# A helical minibinder against a helix-turn-helix regulator

An arginine stands out on this target, its long, charged side chain lying at the edge of a patch rich in leucine and alanine. The protein is a helix-turn-helix transcriptional regulator from Streptosporangiales, possibly just one domain of it, and the binder was a 72-residue minibinder with three helices. All structures and outcomes here were computed, and none was confirmed by experiment.

Target sequence: MLRALGHPVRLGIMRRLAARPETCACDFSDVFGLKQPTISQHLKVLREADLVTTRRRGNQICYSVHPDAILELTDTLGALAARPADATSRSGRTSGPGALDRVDRP

Starting binder: SLESRRARRVLRLLRRLFREVLRSMSREEAEEFFRHLAGLIFRAARRRGYSAREIAGILAILRAIFEEVAAQ

Folding the sequences together gives this model.
């Protein structure tokens, strides 16, 4: 996963996919100014790393962010949010989301 | 540990992505990118069974990292 994002082009592809629901293979070469075989090689690296998933739409192969990659990021942030500075506190307050979640405030 | 290494790796990738976004587009466009990513995370967190409080915490951390990178 990390090695697949160690290239500026592949990082740029992931940025575009995070901002759009789907991008089809033919559109990437115009966006990045690279030839199709070069773009296809980068997309293959991302697919083999499970960072993108594919869907056939007619004669095109279209790419989107792999749901498991989003889940991994979500779980990582969830673990950080669940780690209060001191778990021995009896106050019941959390340091993070208190302003947004009125249910957790006595 | 292996879990700590994965977490650090994920956060490094996220910071690199935010840095690239903030360098390559206007702040207004970068905020729109943030909202799109936050939407993906929100939906994934709901499917994962995180509570509303946990999701708010997740999104607050995501925002804090974005703002940290933007301040650099």
């Amino acid at each position: 996963m990390l090695r697949a994002l160690g290239h500026p082009v592949r990082l740029g592809i992931m940025r575009r996919l995070a901002a759009r629901p789907e991008t089809c293979a033919c559109d990437f070469s115009d966006v990045f100014g690279l030839k199709q075989p070069t773009i296809s090689q980068h997309l293959k690296v991302l697919r083999e790393a499970d960072l993108v998933t594919t869907r056939r739409r007619g004669n095109q192969i279209c790419y989107s962010v792999h749901p498991d990659a989003i889940l991994e990021l979500t779980d990582t942030l969830g673990a950080l949010a669940a780690r209060p500075a001191d778990a021995t506190s009896r106050s019941g307050r959390t340091s993070g989301p208190g302003a947004l979640d009125r249910v957790d405030r006595p | 540990s292996l879990e700590s290494r994965r977490a650090r790796r994920v956060l490094r990738l996220l910071r690199r992505l935010f840095r690239e976004v903030l360098r390559s587009m206007s702040r207004e466009e970068a905020e729109e990118f943030f909202r799109h990513l936050a939407g993906l995370i929100f939906r994934a967190a709901r499917r994962r069974g995180y509570s509303a409080r946990e999701i708010a915490g997740i999104l607050a951390i995501l925002r804090a990292i974005f703002e940290e990178v933007a301040a650099q």

Binder helix 1 ran from target T76 past L2 to that arginine, R15. Helix 2 stretched from target A18 to D75, and helix 3 covered target L77 to A81. Each design mutated the current lead, initially the starting binder.

## Helix 2 and its flanking loops

Relative to the starting binder, M25→H/L37→E gave a poorer predicted binder. Loop position 25 grazed target R15 with either side chain. In helix 2, L37 had lightly touched target A18, I70 and L73, whereas glutamate reached only A18. A charge probably suited this nonpolar patch badly.

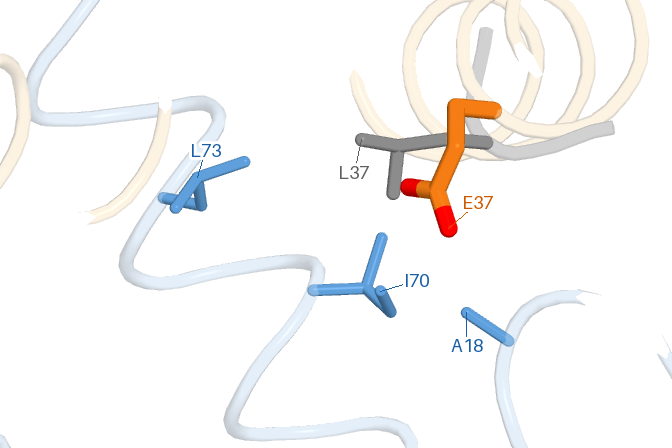
L37→E beside target A18, I70 and L73, with the old side chain gray, the new one orange and target residues blue. The close-ups each come from a single predicted structure, whose polar contacts are dashed; some don't hold up in repeat predictions, and the text doesn't count them.

In the L40→E/Y50→D variant, modelled recognition of the target was poorer. Binder L40 had packed against target I70, which glutamate only brushed. Loop residue Y50 had hydrogen-bonded to target D75 and rested on G78; aspartate made no lasting contact, and the binder shifted. Aspartate cannot normally donate that bond and might repel D75.

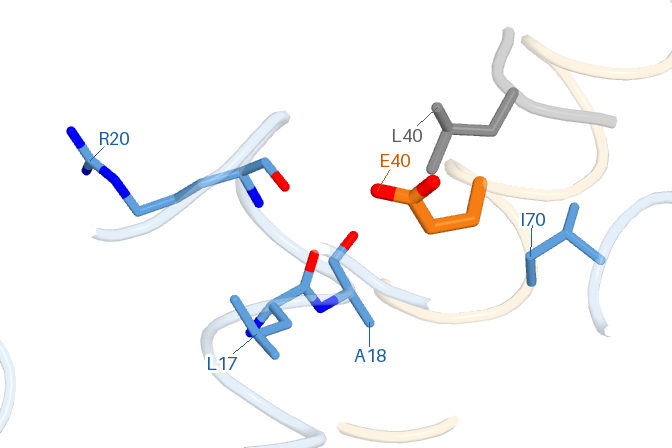
L40→E with target L17, A18, R20 and I70.

Once E20→W/H36→I was made, the predicted interaction was roughly preserved. Tryptophan in helix 1 lost the faint contact of E20 with target R15, while position 36 in helix 2 moved from target A18 and A19 to R15. The binder settled differently, perhaps trading old contacts for comparable new ones. The current lead stayed.

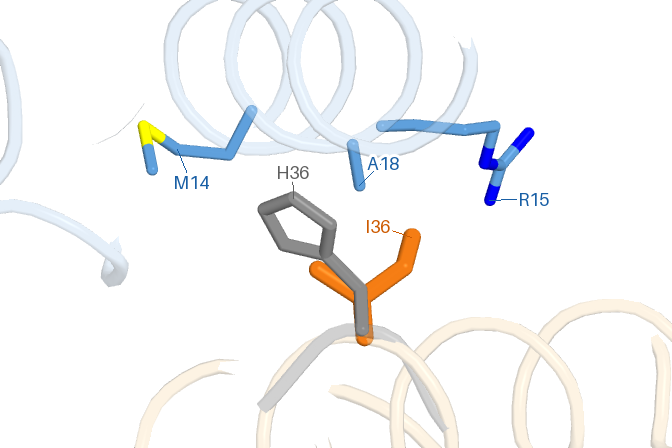
H36→I near target M14, R15 and A18, with the old binder laid onto the new pose.

## Helices 1 and 3 and the loops

L17→F/I61→A was predicted to be favorable for binding and became the current lead. In helix 1, L17 had leaned on target R15, whereas phenylalanine packed against target L5 and L11, natural partners for an aromatic ring. In helix 3, alanine gave up isoleucine's packing on target L80 and A81. Binder F33 and L40 also gained contacts. The ring may have helped, but neither mutation was tested alone.

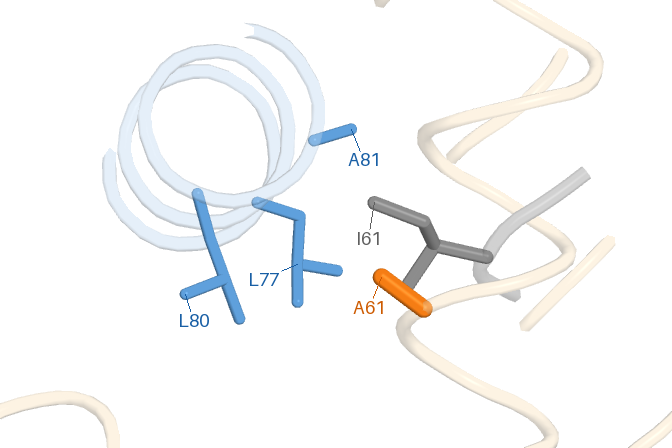
I61→A beside target L77, L80 and A81.

The R6→Y/M25→E variant was expected to lose affinity. Tyrosine in helix 1 gave up the light contact of R6 with target E72, along with any charge attraction. M25 now lay against target L11 and R15, but glutamate retained only R15. The opposite charges there evidently did not rescue the pair.

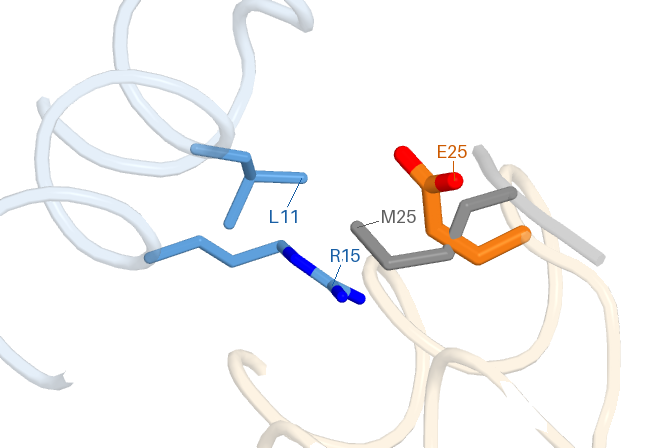
M25→E with target L11 and R15.

Compared with the current lead, L13→Y/I58→F made a far poorer predicted binder. L13 in helix 1 had packed on target M1 and L2, and I58 in helix 3 on target L77 and G78. The variant could not be placed reliably, so crowding by the larger rings is only a guess.

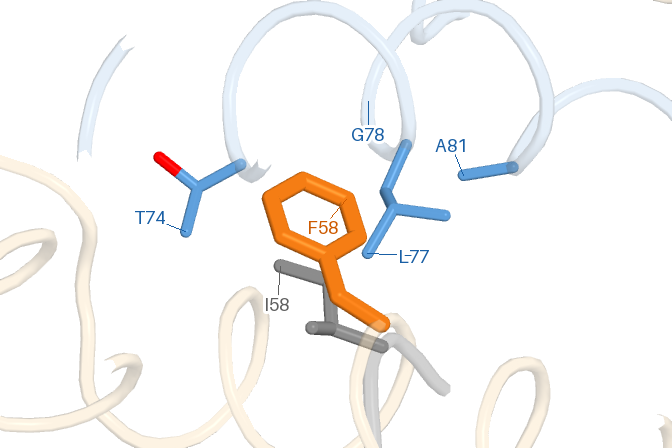
I58→F with target T74, L77, G78 and A81.

With L13→R/Y50→R, computed recognition was far poorer, again without a trustworthy pose. The mutations replaced the leucine on target M1 and L2 and the tyrosine that packed on target T74 and bonded to D75. Arginine might in principle pair with D75, but nothing showed that it did.

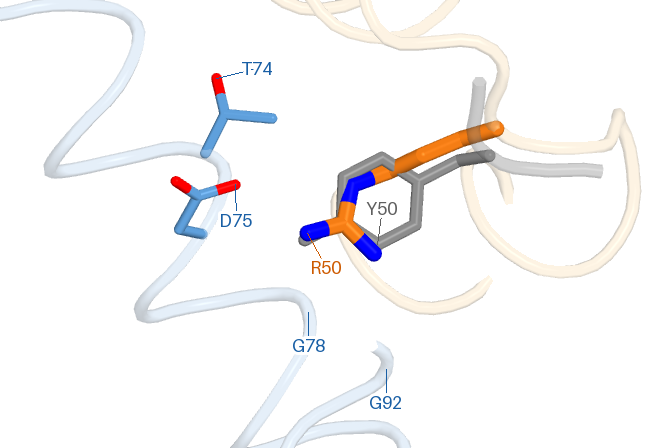
Y50→R near target T74, D75 and G78, with the variant laid onto the earlier design's pose.

After L13→E/I58→Q, the modelled interaction was undermined. Glutamate only skimmed target L2 and R3. Glutamine left target L77 and G78 to hydrogen-bond with T74 and D75, and the binder shifted, taking its L14 off target L73. The new polar bonds apparently did not repay the lost hydrophobic packing.

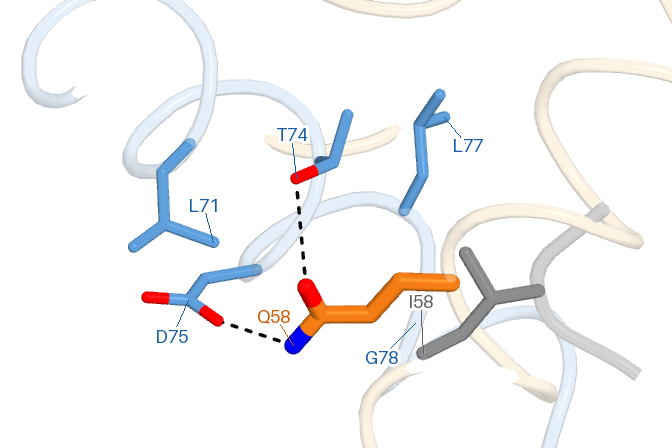
I58→Q among target T74, D75, L77 and G78.

I58→V/L62→M was predicted to be strongly unfavorable, and no dependable pose emerged. Both original helix 3 residues had packed on target L77. Valine is shorter and methionine more flexible, so hydrophobic character alone may not suffice here.

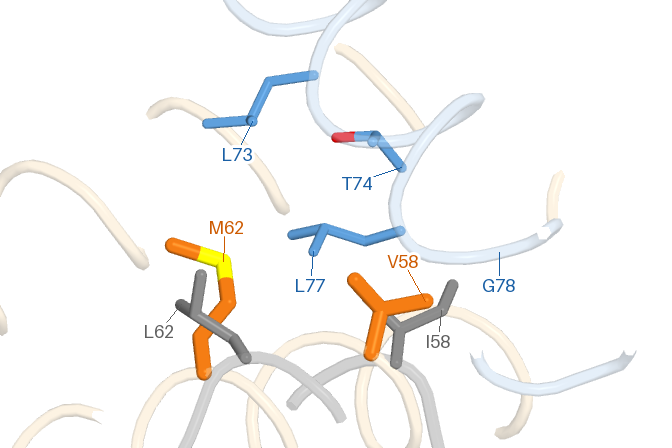
I58→V/L62→M with target L73, T74, L77 and G78.

## Helix 1 and the binder's edges

The E3→L/V10→T variant was expected to gain affinity and became the current lead. E3, in the opening loop, had made no steady contact, whereas leucine packed on target A79 and L80. Threonine in helix 1 kept valine's packing on target L73 and T76 and, being similar in shape but carrying a hydroxyl, hydrogen-bonded to target E72. Either mutation or both could explain the gain.

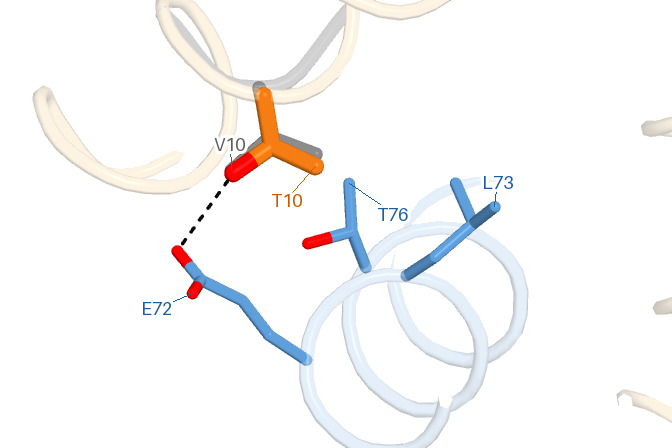
V10→T with target E72, L73 and T76.

Against this new lead, A7→G/Y50→I produced a weaker predicted binder. Position 7 touched the target only lightly with either residue, though glycine tends to destabilize helices. Isoleucine, lacking a hydroxyl, lost tyrosine's bond to target D75 and hardly reached T74. All three replacements of Y50 had accompanied losses, suggesting that both ring and hydroxyl were useful.

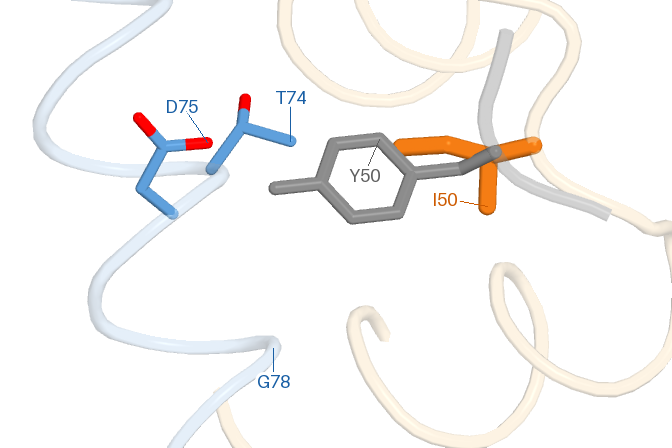
Y50→I beside target T74, D75 and G78.

In the L13→R/E20→D variant, predicted recognition fell sharply. Arginine still packed on target M1 and L2, and aspartate lay against target L11, which E20 had only grazed. Elsewhere, binder T10 lost its bond to target E72, and binder R16 and E29 lost their packing on target L2 and R15, respectively. Charges pressed against nonpolar residues may have been costly despite the contact.

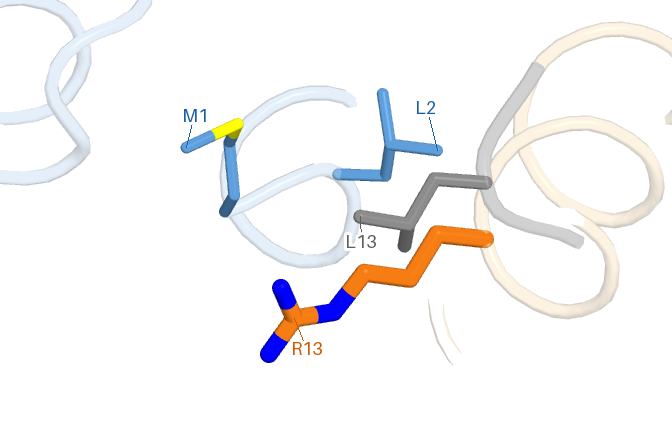
L13→R with target M1 and L2.

Once L2→P/S24→T was introduced, the computed interaction weakened. Binder L2, in the opening loop, had just reached target R83, and S24, at the end of helix 1, target L11; neither replacement kept a steady contact. These small changes explain little, although binder E29 also lost its salt bridge to target R15.

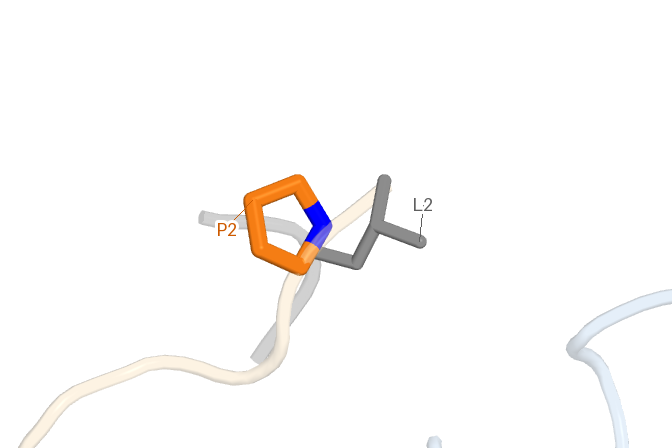
L2→P, with the old binder laid onto the new pose and no target residue close enough to draw.

F42→Y/G57→A was predicted to be about neutral for binding and was not carried forward. Position 42 in helix 2 had no steady target contact, and position 57 in helix 3 brushed target A81 before and after. Both presumably had room for a small addition.

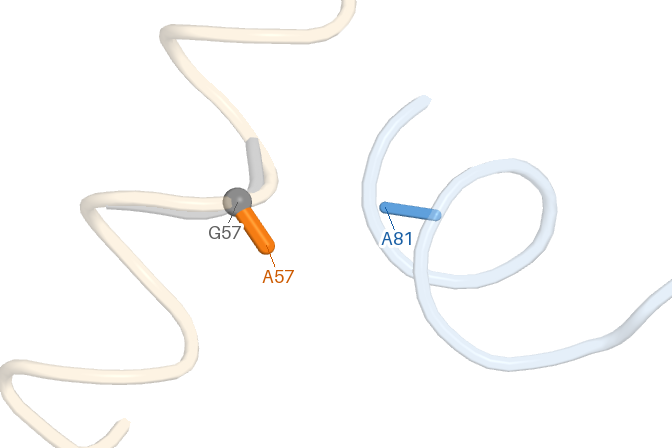
G57→A near target A81, with the old binder laid onto the new pose.

## The target-facing sides of helices 1 and 2

The H36→I/I41→V variant was expected to lose much affinity. Position 36 again left target A18 and A19 for R15, and the binder shifted. I41, also in helix 2, had packed on target L73 and T74, but the shorter valine met I70 instead. Since H36→I had been tolerated alongside E20→W, shortening I41 was a plausible culprit, though the lead had changed in between.

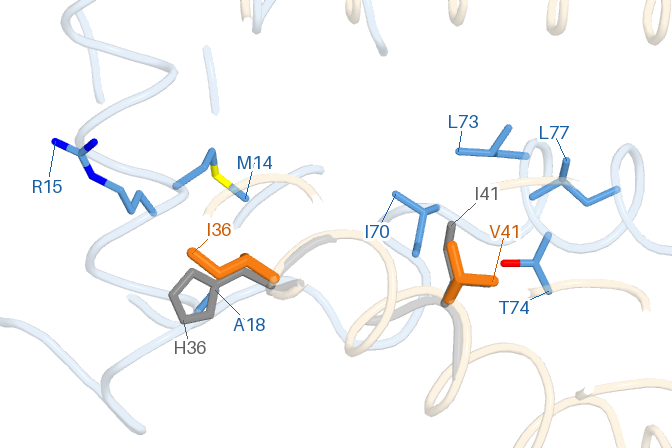
H36→I/I41→V near target R15, A18, I70, L73 and T74, with the old binder laid onto the new pose.

Relative to the current lead, L13→R/H36→I yielded a much poorer predicted binder. Arginine lost target M1 and scarcely touched L2, while isoleucine moved from target A18 and A19 to L11 and R15. The pose shifted, as in every H36→I design, and binder T10 lost its bond to target E72. Every replacement of L13 had accompanied a loss, which points to a preference for leucine, though none was isolated.

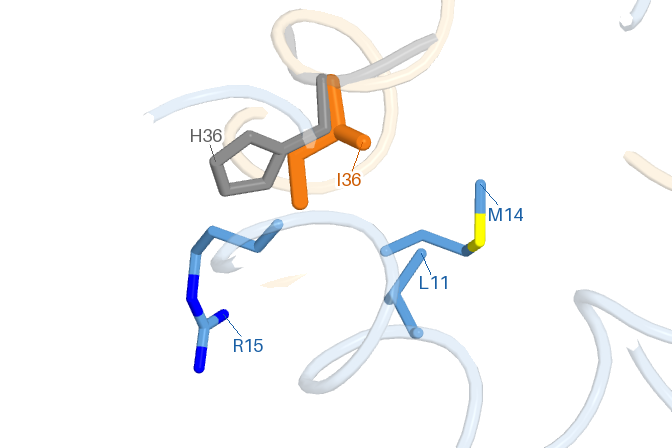
H36→I with target L11, M14 and R15, the old binder laid onto the new pose.

With A7→V/E20→K, modelled recognition about equalled that of the current lead, which was retained. Valine packed on target T76, which alanine had only grazed, and lysine lay against target L5 and G6. These gains may have been offset as binder L3, L13 and F17 lost contact with target A79, M1 and L11, respectively.

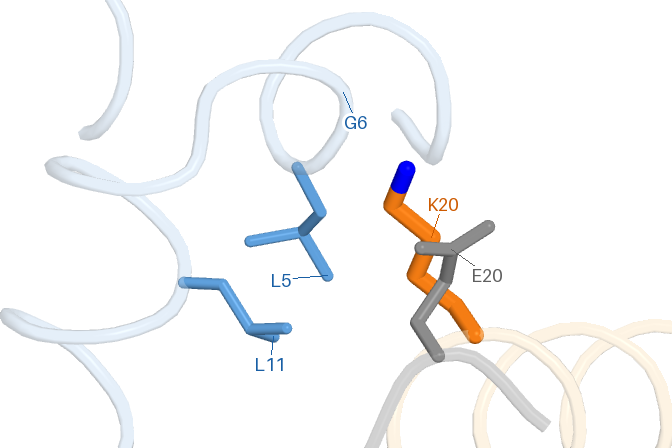
E20→K with target L5, G6 and L11.

After L11→M/L14→E, the predicted interaction was severely undermined. In helix 1, methionine kept leucine's contacts with target T76 and L80 and added L77. Glutamate, however, left target L73 for L2. The binder shifted, losing the packing of its L3 and the hydrogen bond of its T10. A charge in place of the leucine on target L73 was the likelier cause.

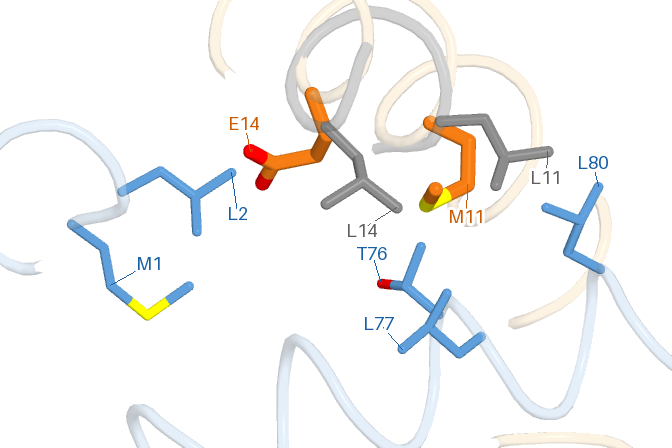
L11→M/L14→E near target L2, T76, L77 and L80, with the old binder laid onto the new pose.

## What the target wants from a binder

The best design carried E3→L/V10→T/L17→F/I61→A. It had a confidently modelled interface and was predicted to bind far better than the starting binder.

Final binder: SLLSRRARRTLRLLRRFFREVLRSMSREEAEEFFRHLAGLIFRAARRRGYSAREIAGILAALRAIFEEVAAQ

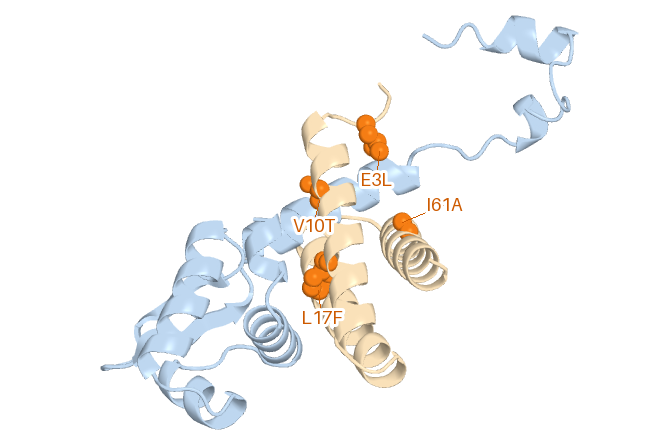
The final complex, with the target pale blue, the binder pale orange and side chains that differ from the start as orange spheres.

The predictions favored a well-fitted hydrophobic center: binder L14 and I41 on target L73, I58 and L62 on target L77, L13 on target M1 and L2, and L40 on target A18, V65 and I70. Binder F17 on target L5 and L11, and binder L3 on target A79 and L80, extended this surface. Because mutations came in pairs, these individual preferences remain inferences.

Around the rim, the favored design matched polar partners. Binder T10 and R6 met target E72, binder Y50 and R48 met target D75, and binder E29 paired with target R15. Binder H36 rested on target A18 and A19, while positions 7, 20, 42 and 57 tolerated some changes.

The predictions argued against placing charges at binder positions 13, 14, 37 or 40, replacing Y50, or reshaping the aliphatic side chains at 41, 58 and 62.